The target is a helix-turn-helix protein from Streptomyces.

Target sequence: MSDINLWDRESWDAIRRARGIGYAEIAEATGITYKAVTKWFYGERTPSLRSQILMAKVLNIPLAEALKNITDPAVRSAIRSVIL

Starting minibinder: MSEEERREARLSGLRILRRIIDEFEREWGLDPGASESPATEERQRRAFERLRRGADRKLERLSA

Predicted structure:
């Protein structure tokens, strides 16, 4: 359960901007400092899975859409078997 | 790869997917006051439940 990545930094940042959501709102929702949130979006740090899930909630990104970012082959196969 | 290796890979992927669904359900909560759009929150909750039921069904079949 190590390297699951639900987010895509560039696309989620674009969604954040399009929806008028500031880093402060993400920090509040995730319980992480404003400074740490900026480091996520600048590519200096990677958010935990929990933080990514909380960001998806703030950004109103549906679970099904976030699942498209996962590249692990076993998980991709599982998603296809459940959704299709 | 052997048949058992394929089965283990499918079980592994389903277990990871189930955990992601559980984490989403827990963190997204069903708190009515947390969203700007109640309709949007309801759609996402239904999507959770559909995915969770599907994953649970597949896990049950493969683990039987």
């Amino acid at each position: 359960m190590s390297d699951i990545n639900l987010w895509d930094r560039e696309s989620w940042d674009a969604i954040r901007r399009a929806r008028g959501i500031g880093y402060a709102e993400i920090a509040e929702a995730t319980g992480i400092t404003y400074k740490a949130v900026t480091k996520w979006f600048y590519g200096e740090r990677t958010p935990s899975l929990r933080s990514q899930i909380l960001m998806a909630k703030v950004l109103n990104i549906p679970l099904a859409e976030a699942l498209k970012n996962i590249t692990d082959p076993a998980v991709r196969s599982a998603i296809r078997s459940v959704i299709l | 790869m052997s048949e058992e290796e394929r089965r283990e890979a499918r079980l592994s992927g389903l277990r990871i997917l189930r955990r992601i669904i559980d984490e989403f359900e827990r963190e997204w909560g069903l708190d009515p006051g947390a969203s700007e759009s109640p309709a949007t929150e309801e759609r996402q909750r239904r999507a959770f439940e559909r995915l969770r039921r599907g994953a649970d069904r597949k896990l049950e079949r493969l683990s039987a």

All structures and outcomes here were predicted by a model, and none has been tested experimentally.

The first step, E23R with A47E, was a predicted gain, and both changes were kept. A47, on the binder's second helix, had no stable partner, whereas glutamate reached far enough to hydrogen bond with the backbone of target A64. On the first helix, R23 only grazed target I53, where E23 had packed, while binder D31 picked up target L54 and K57. The new hydrogen bond may have helped, but neither change was tested alone.

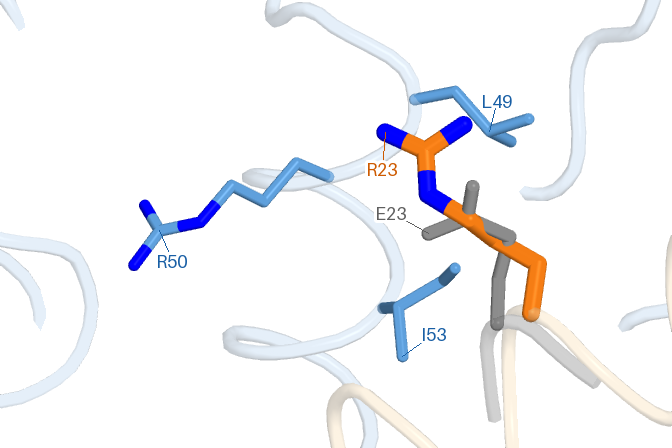
E23R beside target L49, R50 and I53, with the old side chain gray, the new one orange and target residues blue. The close-ups each come from a single predicted structure, whose polar contacts are dashed; only those that persist from model to model count as bonds in the text.

E47K, L51K and A55R came next and gave a large predicted loss. The model could no longer place the binder with confidence. L51 had rested against target L63 and I83, a greasy spot that probably suits lysine poorly, and K47 could not accept a hydrogen bond as glutamate can.

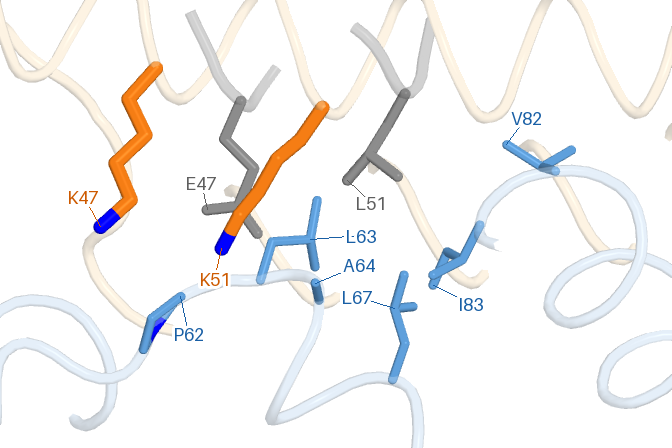
L51K and E47K overlaid on the earlier pose, near target L63, A64 and I83.

Combining L14K, I20H, F48L and K58Q ranked far worse, again leaving the pose uncertain. The original residues had packed against target A78, I4, L63 and S81, respectively. Making two hydrophobic contacts polar while shrinking another plausibly removed too much nonpolar surface.

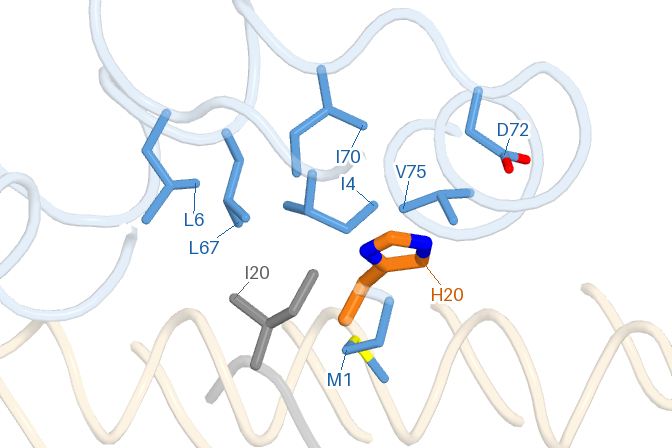
I20H overlaid on the earlier pose, near target M1, I4 and L6.

L14M, G33W and E47Q together were expected to hurt. Methionine kept target A78 and added V82, but the loop tryptophan found no lasting partner. Q47 still touched target A64 without the backbone hydrogen bond, a loss that may have outweighed the added packing.

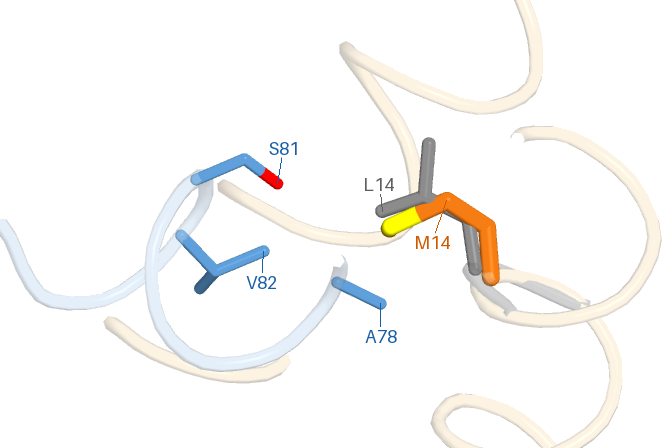
L14M beside target A78, S81 and V82.

The step with I20L, F24L and E27V was predicted to be neutral and was not kept. L20 still met target I4, but of the target pocket around binder F24 (L6, I53, A56 and L63), leucine reached only I53. V27 gave up the salt bridge to target R50 and gained L54, so new hydrophobic contact may have offset the losses.

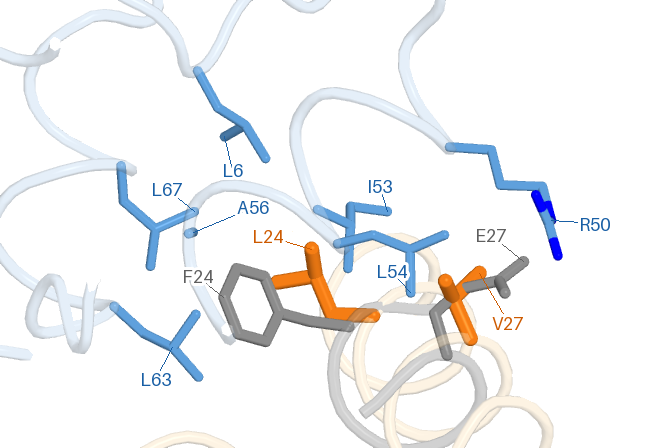
F24L and E27V with target L6, R50, I53, L54, A56 and L63.

L14V with I21L was computed to be unfavorable. V14 still sat against target A78, but L21 drew away from target L63, and binder D31 lost its contacts. Both changes preserved hydrophobicity, which suggests that side chain shape also mattered along this helix.

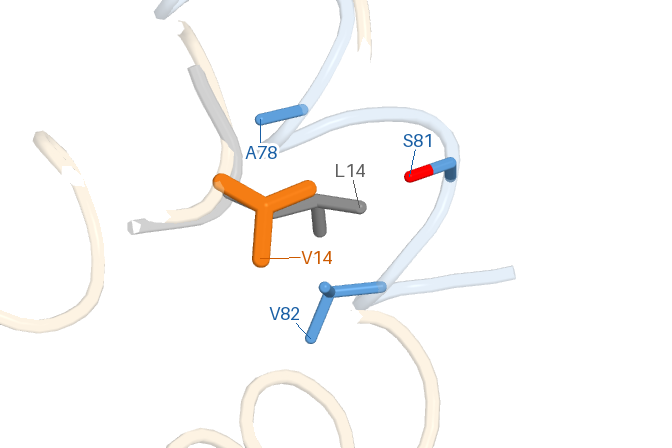
L14V beside target A78, S81 and V82.

G13W and W28Y were predicted to be strongly deleterious, and no reliable pose emerged. G13 had lain close to target A74, V75 and A78, where a tryptophan probably lacked room. Replacing W28, which had leaned on target K57, could also have contributed.

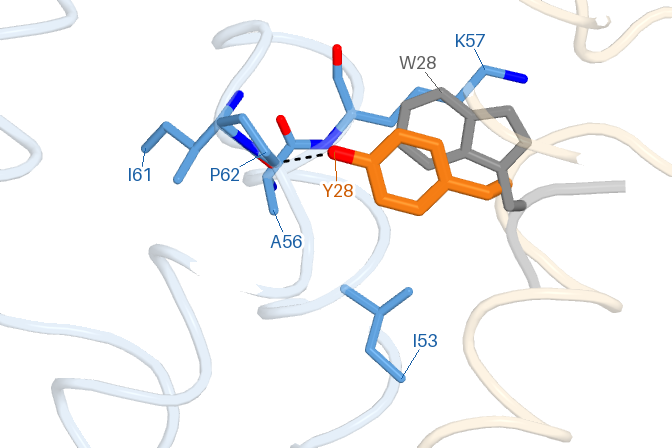
W28Y near target I53, A56, K57 and I61.

I21V, F24W, E27A and D31Y ranked level with the best design so far and were set aside. W24 kept the phenylalanine's partners and added target A66, while Y31 reached target A29. In exchange, V21 nearly lost target L63 and A27 could not pair with target R50, so the effects may have cancelled.

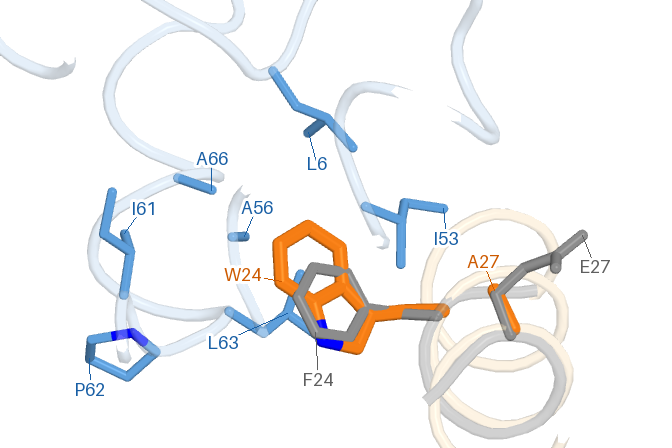
F24W and E27A with target L6, I53, A56, L63 and A66.

Pairing I16T with F24Y made no appreciable predicted difference, so neither was adopted. T16 kept target M1 and V75 and added I4. Y24 traded packing on target A56 for a hydrogen bond to the backbone of target I61, suggesting that the pocket could accommodate a hydroxyl.

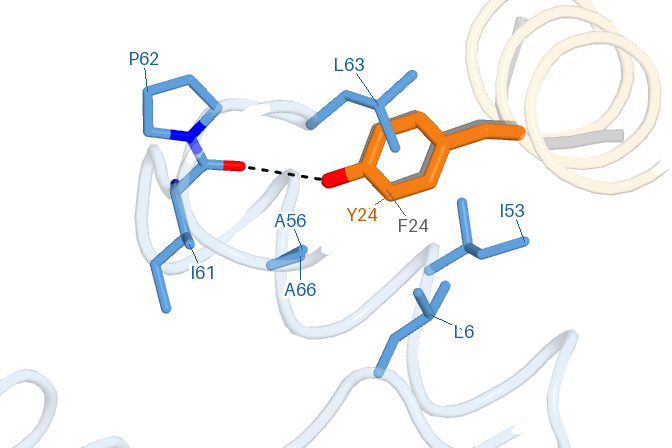
F24Y among target L6, I53, I61 and L63.

G13A plus Q44N was a predicted loss. The new methyl group settled against target A74 and V75, while the shorter N44 lost its faint contact with target P62 and L63. Binder D31 also left target L54, but other contacts formed, so the cause was unclear.

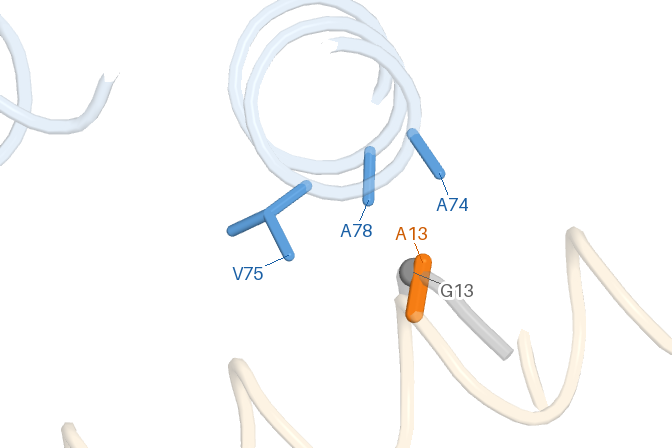
G13A facing target A74, V75 and A78.

G13L, S35V and E47F were expected to hurt badly. The model found no convincing arrangement for the complex. Leucine may have crowded the target helix around V75, and phenylalanine could not make the glutamate's hydrogen bond to target A64. S35, in the binder's loop, had only brushed target K57.

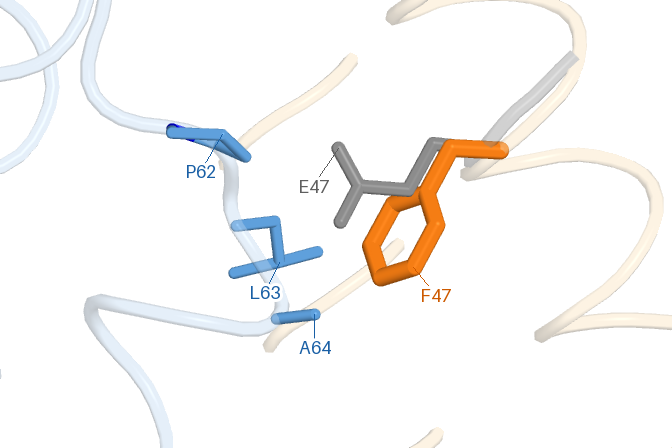
E47F overlaid on the earlier pose, near target P62, L63 and A64.

The next step, R23I, D31R and G54L, ranked far worse. I23 and L54 gained packing on target I53 and V82, respectively, but R31 lost the aspartate's contacts with target L54 and K57, perhaps through repulsion by that lysine. Binder L17 and F24 also lost target A78 and L6, suggesting a disturbed hydrophobic core.

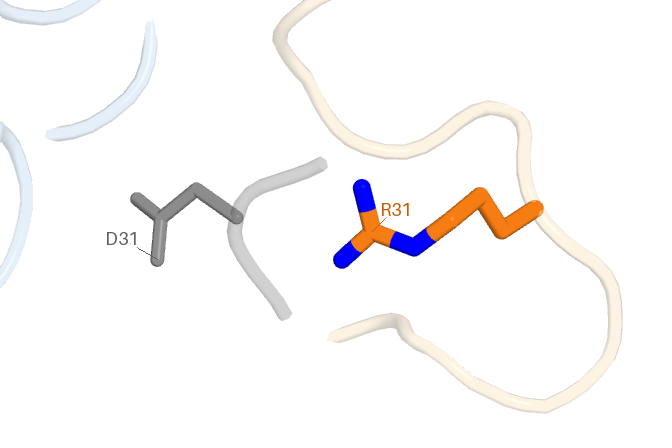
D31R with the old binder overlaid on the new pose and no target residue near enough to draw.

D31G, E42A and Q44N were predicted to be neutral and were not retained. Glycine loosened the loop's hold on target L54 and K57, while neighboring binder P32 gained target A29. Neither A42 nor N44 engaged the target. Since Q44N was tolerated here, G13A became the likelier cause of the earlier loss.

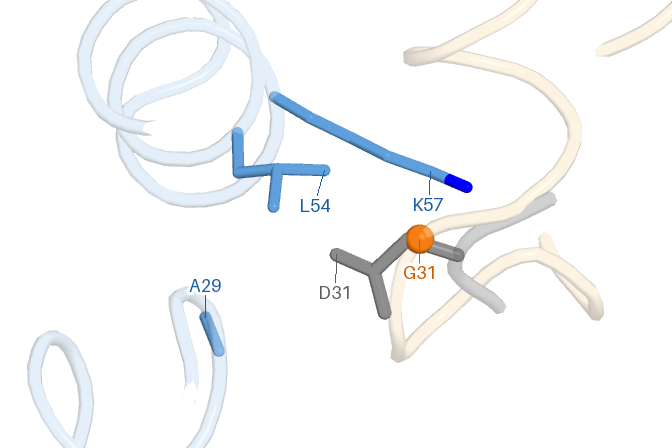
D31G near target A29, L54 and K57.

F24L, E27Y and W28Q were computed to be unfavorable. L24 reached target L49 but lost A56 and L63, Y27 gave up the salt bridge to target R50, and Q28 kept its backbone hydrogen bond to target K57 without packing against it. F24L had been tolerated in other company, so the changes at 27 and 28, or the combination, may have been responsible.

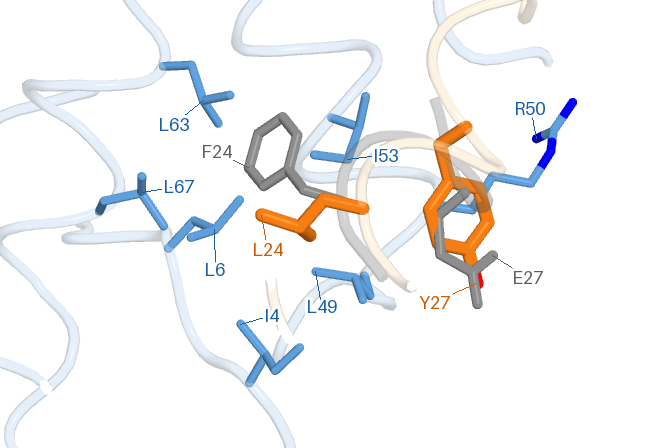
F24L and E27Y near target L6, L49, R50 and I53, with the old binder overlaid on the new pose.

A9V, D31G and Q44Y brought a predicted gain and became the best design so far. Where glutamine had only skimmed the surface, Y44 lay against target P62 and hydrogen bonded to target N60. V9 made firmer contact with target A74. G31 behaved as in its earlier, neutral combination, pointing to the two larger side chains as the likelier contributors.

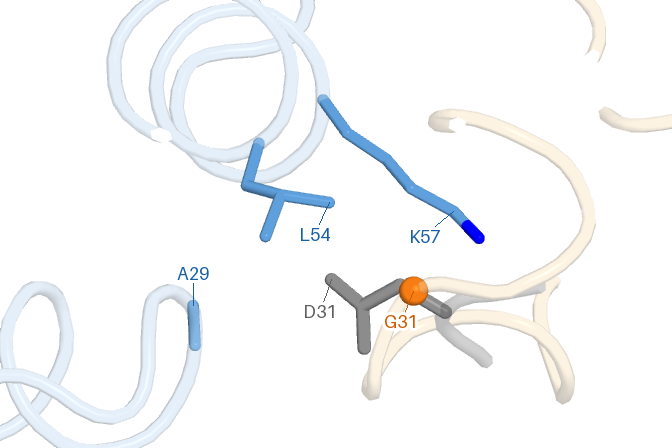
D31G beside target A29, L54 and K57.

On that background, I16T, F24W, A34D and E47Y ranked worse. W24 added target P62 and A66, and the other three changed residues kept their contacts, including the hydrogen bond from position 47. Binder I21 lost target L63, possibly displaced by the larger ring, but the contacts offered no clear explanation.

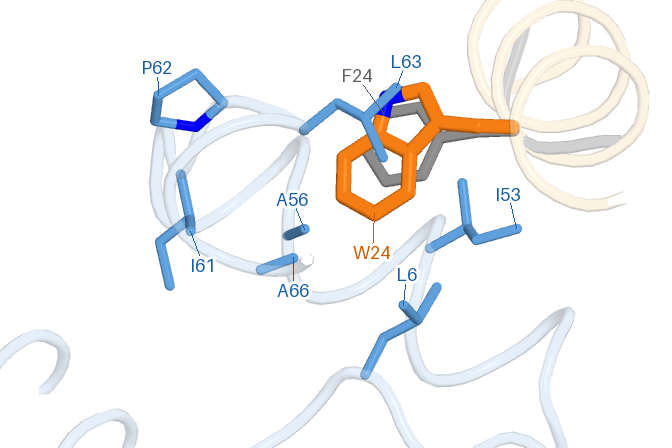
F24W among target L6, I53, A56, P62, L63 and A66.

I16T, E36L, E41L and A55T were predicted to be beneficial and were carried forward. In the loop, L36 packed against target K57, presumably along its hydrocarbon stem, which glutamate had hardly touched. T16 kept target V75 but lost I4, L41 made no stable contact, and T55 stayed at the fringe of target V82. Elsewhere, binder R19 and I20 gained target M1, and binder R43 hydrogen bonded to target N60, so part of the benefit may have been indirect.

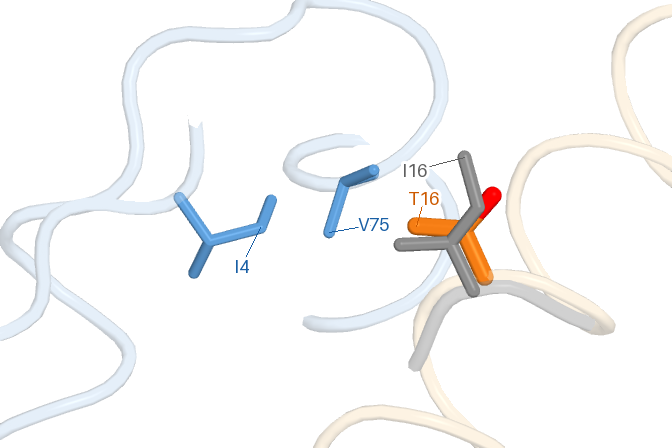
I16T beside target I4 and V75.

R19Y, P32Y and E47L gave a predicted loss. Y19 extended from target M1 to I4 and L49, while Y32, like the proline, made only glancing contacts. L47 lost the hydrogen bonds to the backbone of target L63 and A64, a plausible cause, though binder I21 and L36 also slipped off target L63 and K57.

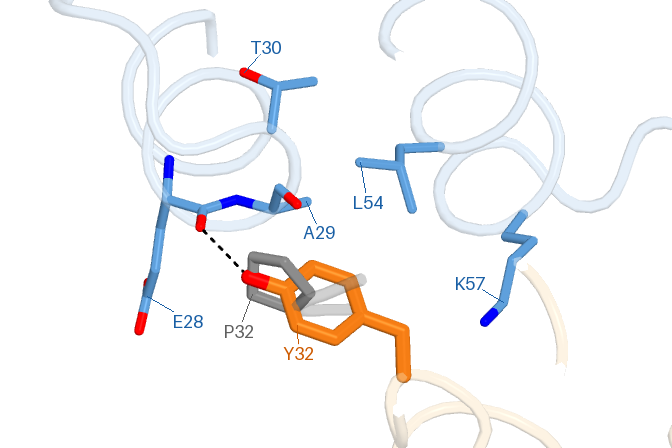
P32Y near target A29, L54 and K57, with the old binder overlaid on the new pose.

The best design overall carried A9V, I16T, E23R, D31G, E36L, E41L, Q44Y, A47E and A55T. It ranked far better than the start, and its interface was predicted with confidence.

Final sequence: MSEEERREVRLSGLRTLRRIIDRFEREWGLGPGASLSPATLERYRREFERLRRGTDRKLERLSA

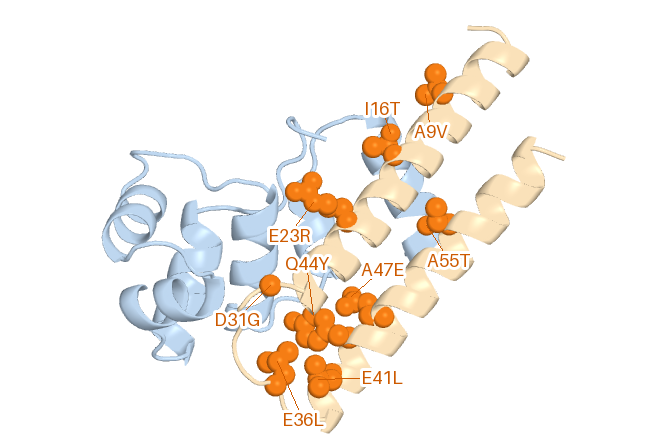
The final complex, with the target pale blue, the binder pale orange and side chains that differ from the start as orange spheres.

For this target, the predictions favor a hydrophobic face spanning both binder helices. On the first, L14 and L17 cover the area around target A78, I20 meets target M1 and I4, and I21 meets target L63. F24 fills the pocket of target L6, I53, A56 and L63, where leucine, tyrosine and tryptophan were tolerated in some combinations but never accompanied a gain. On the second, F48 and L51 cover the patch at target L63 and I83.

Around that core, the favored design has glutamate at 47 bonding to the backbone of target L63 and A64, tyrosine at 44 against target N60 and P62, and the bulky W28 and L36 against target K57. The salt bridge from E27 to target R50 appears replaceable. Because the changes came in groups, the cautions are inferences: keep glycine at binder position 13, and avoid charged or polar residues at 14, 20 and 51, a smaller residue at 28, or the loss of glutamate at 47.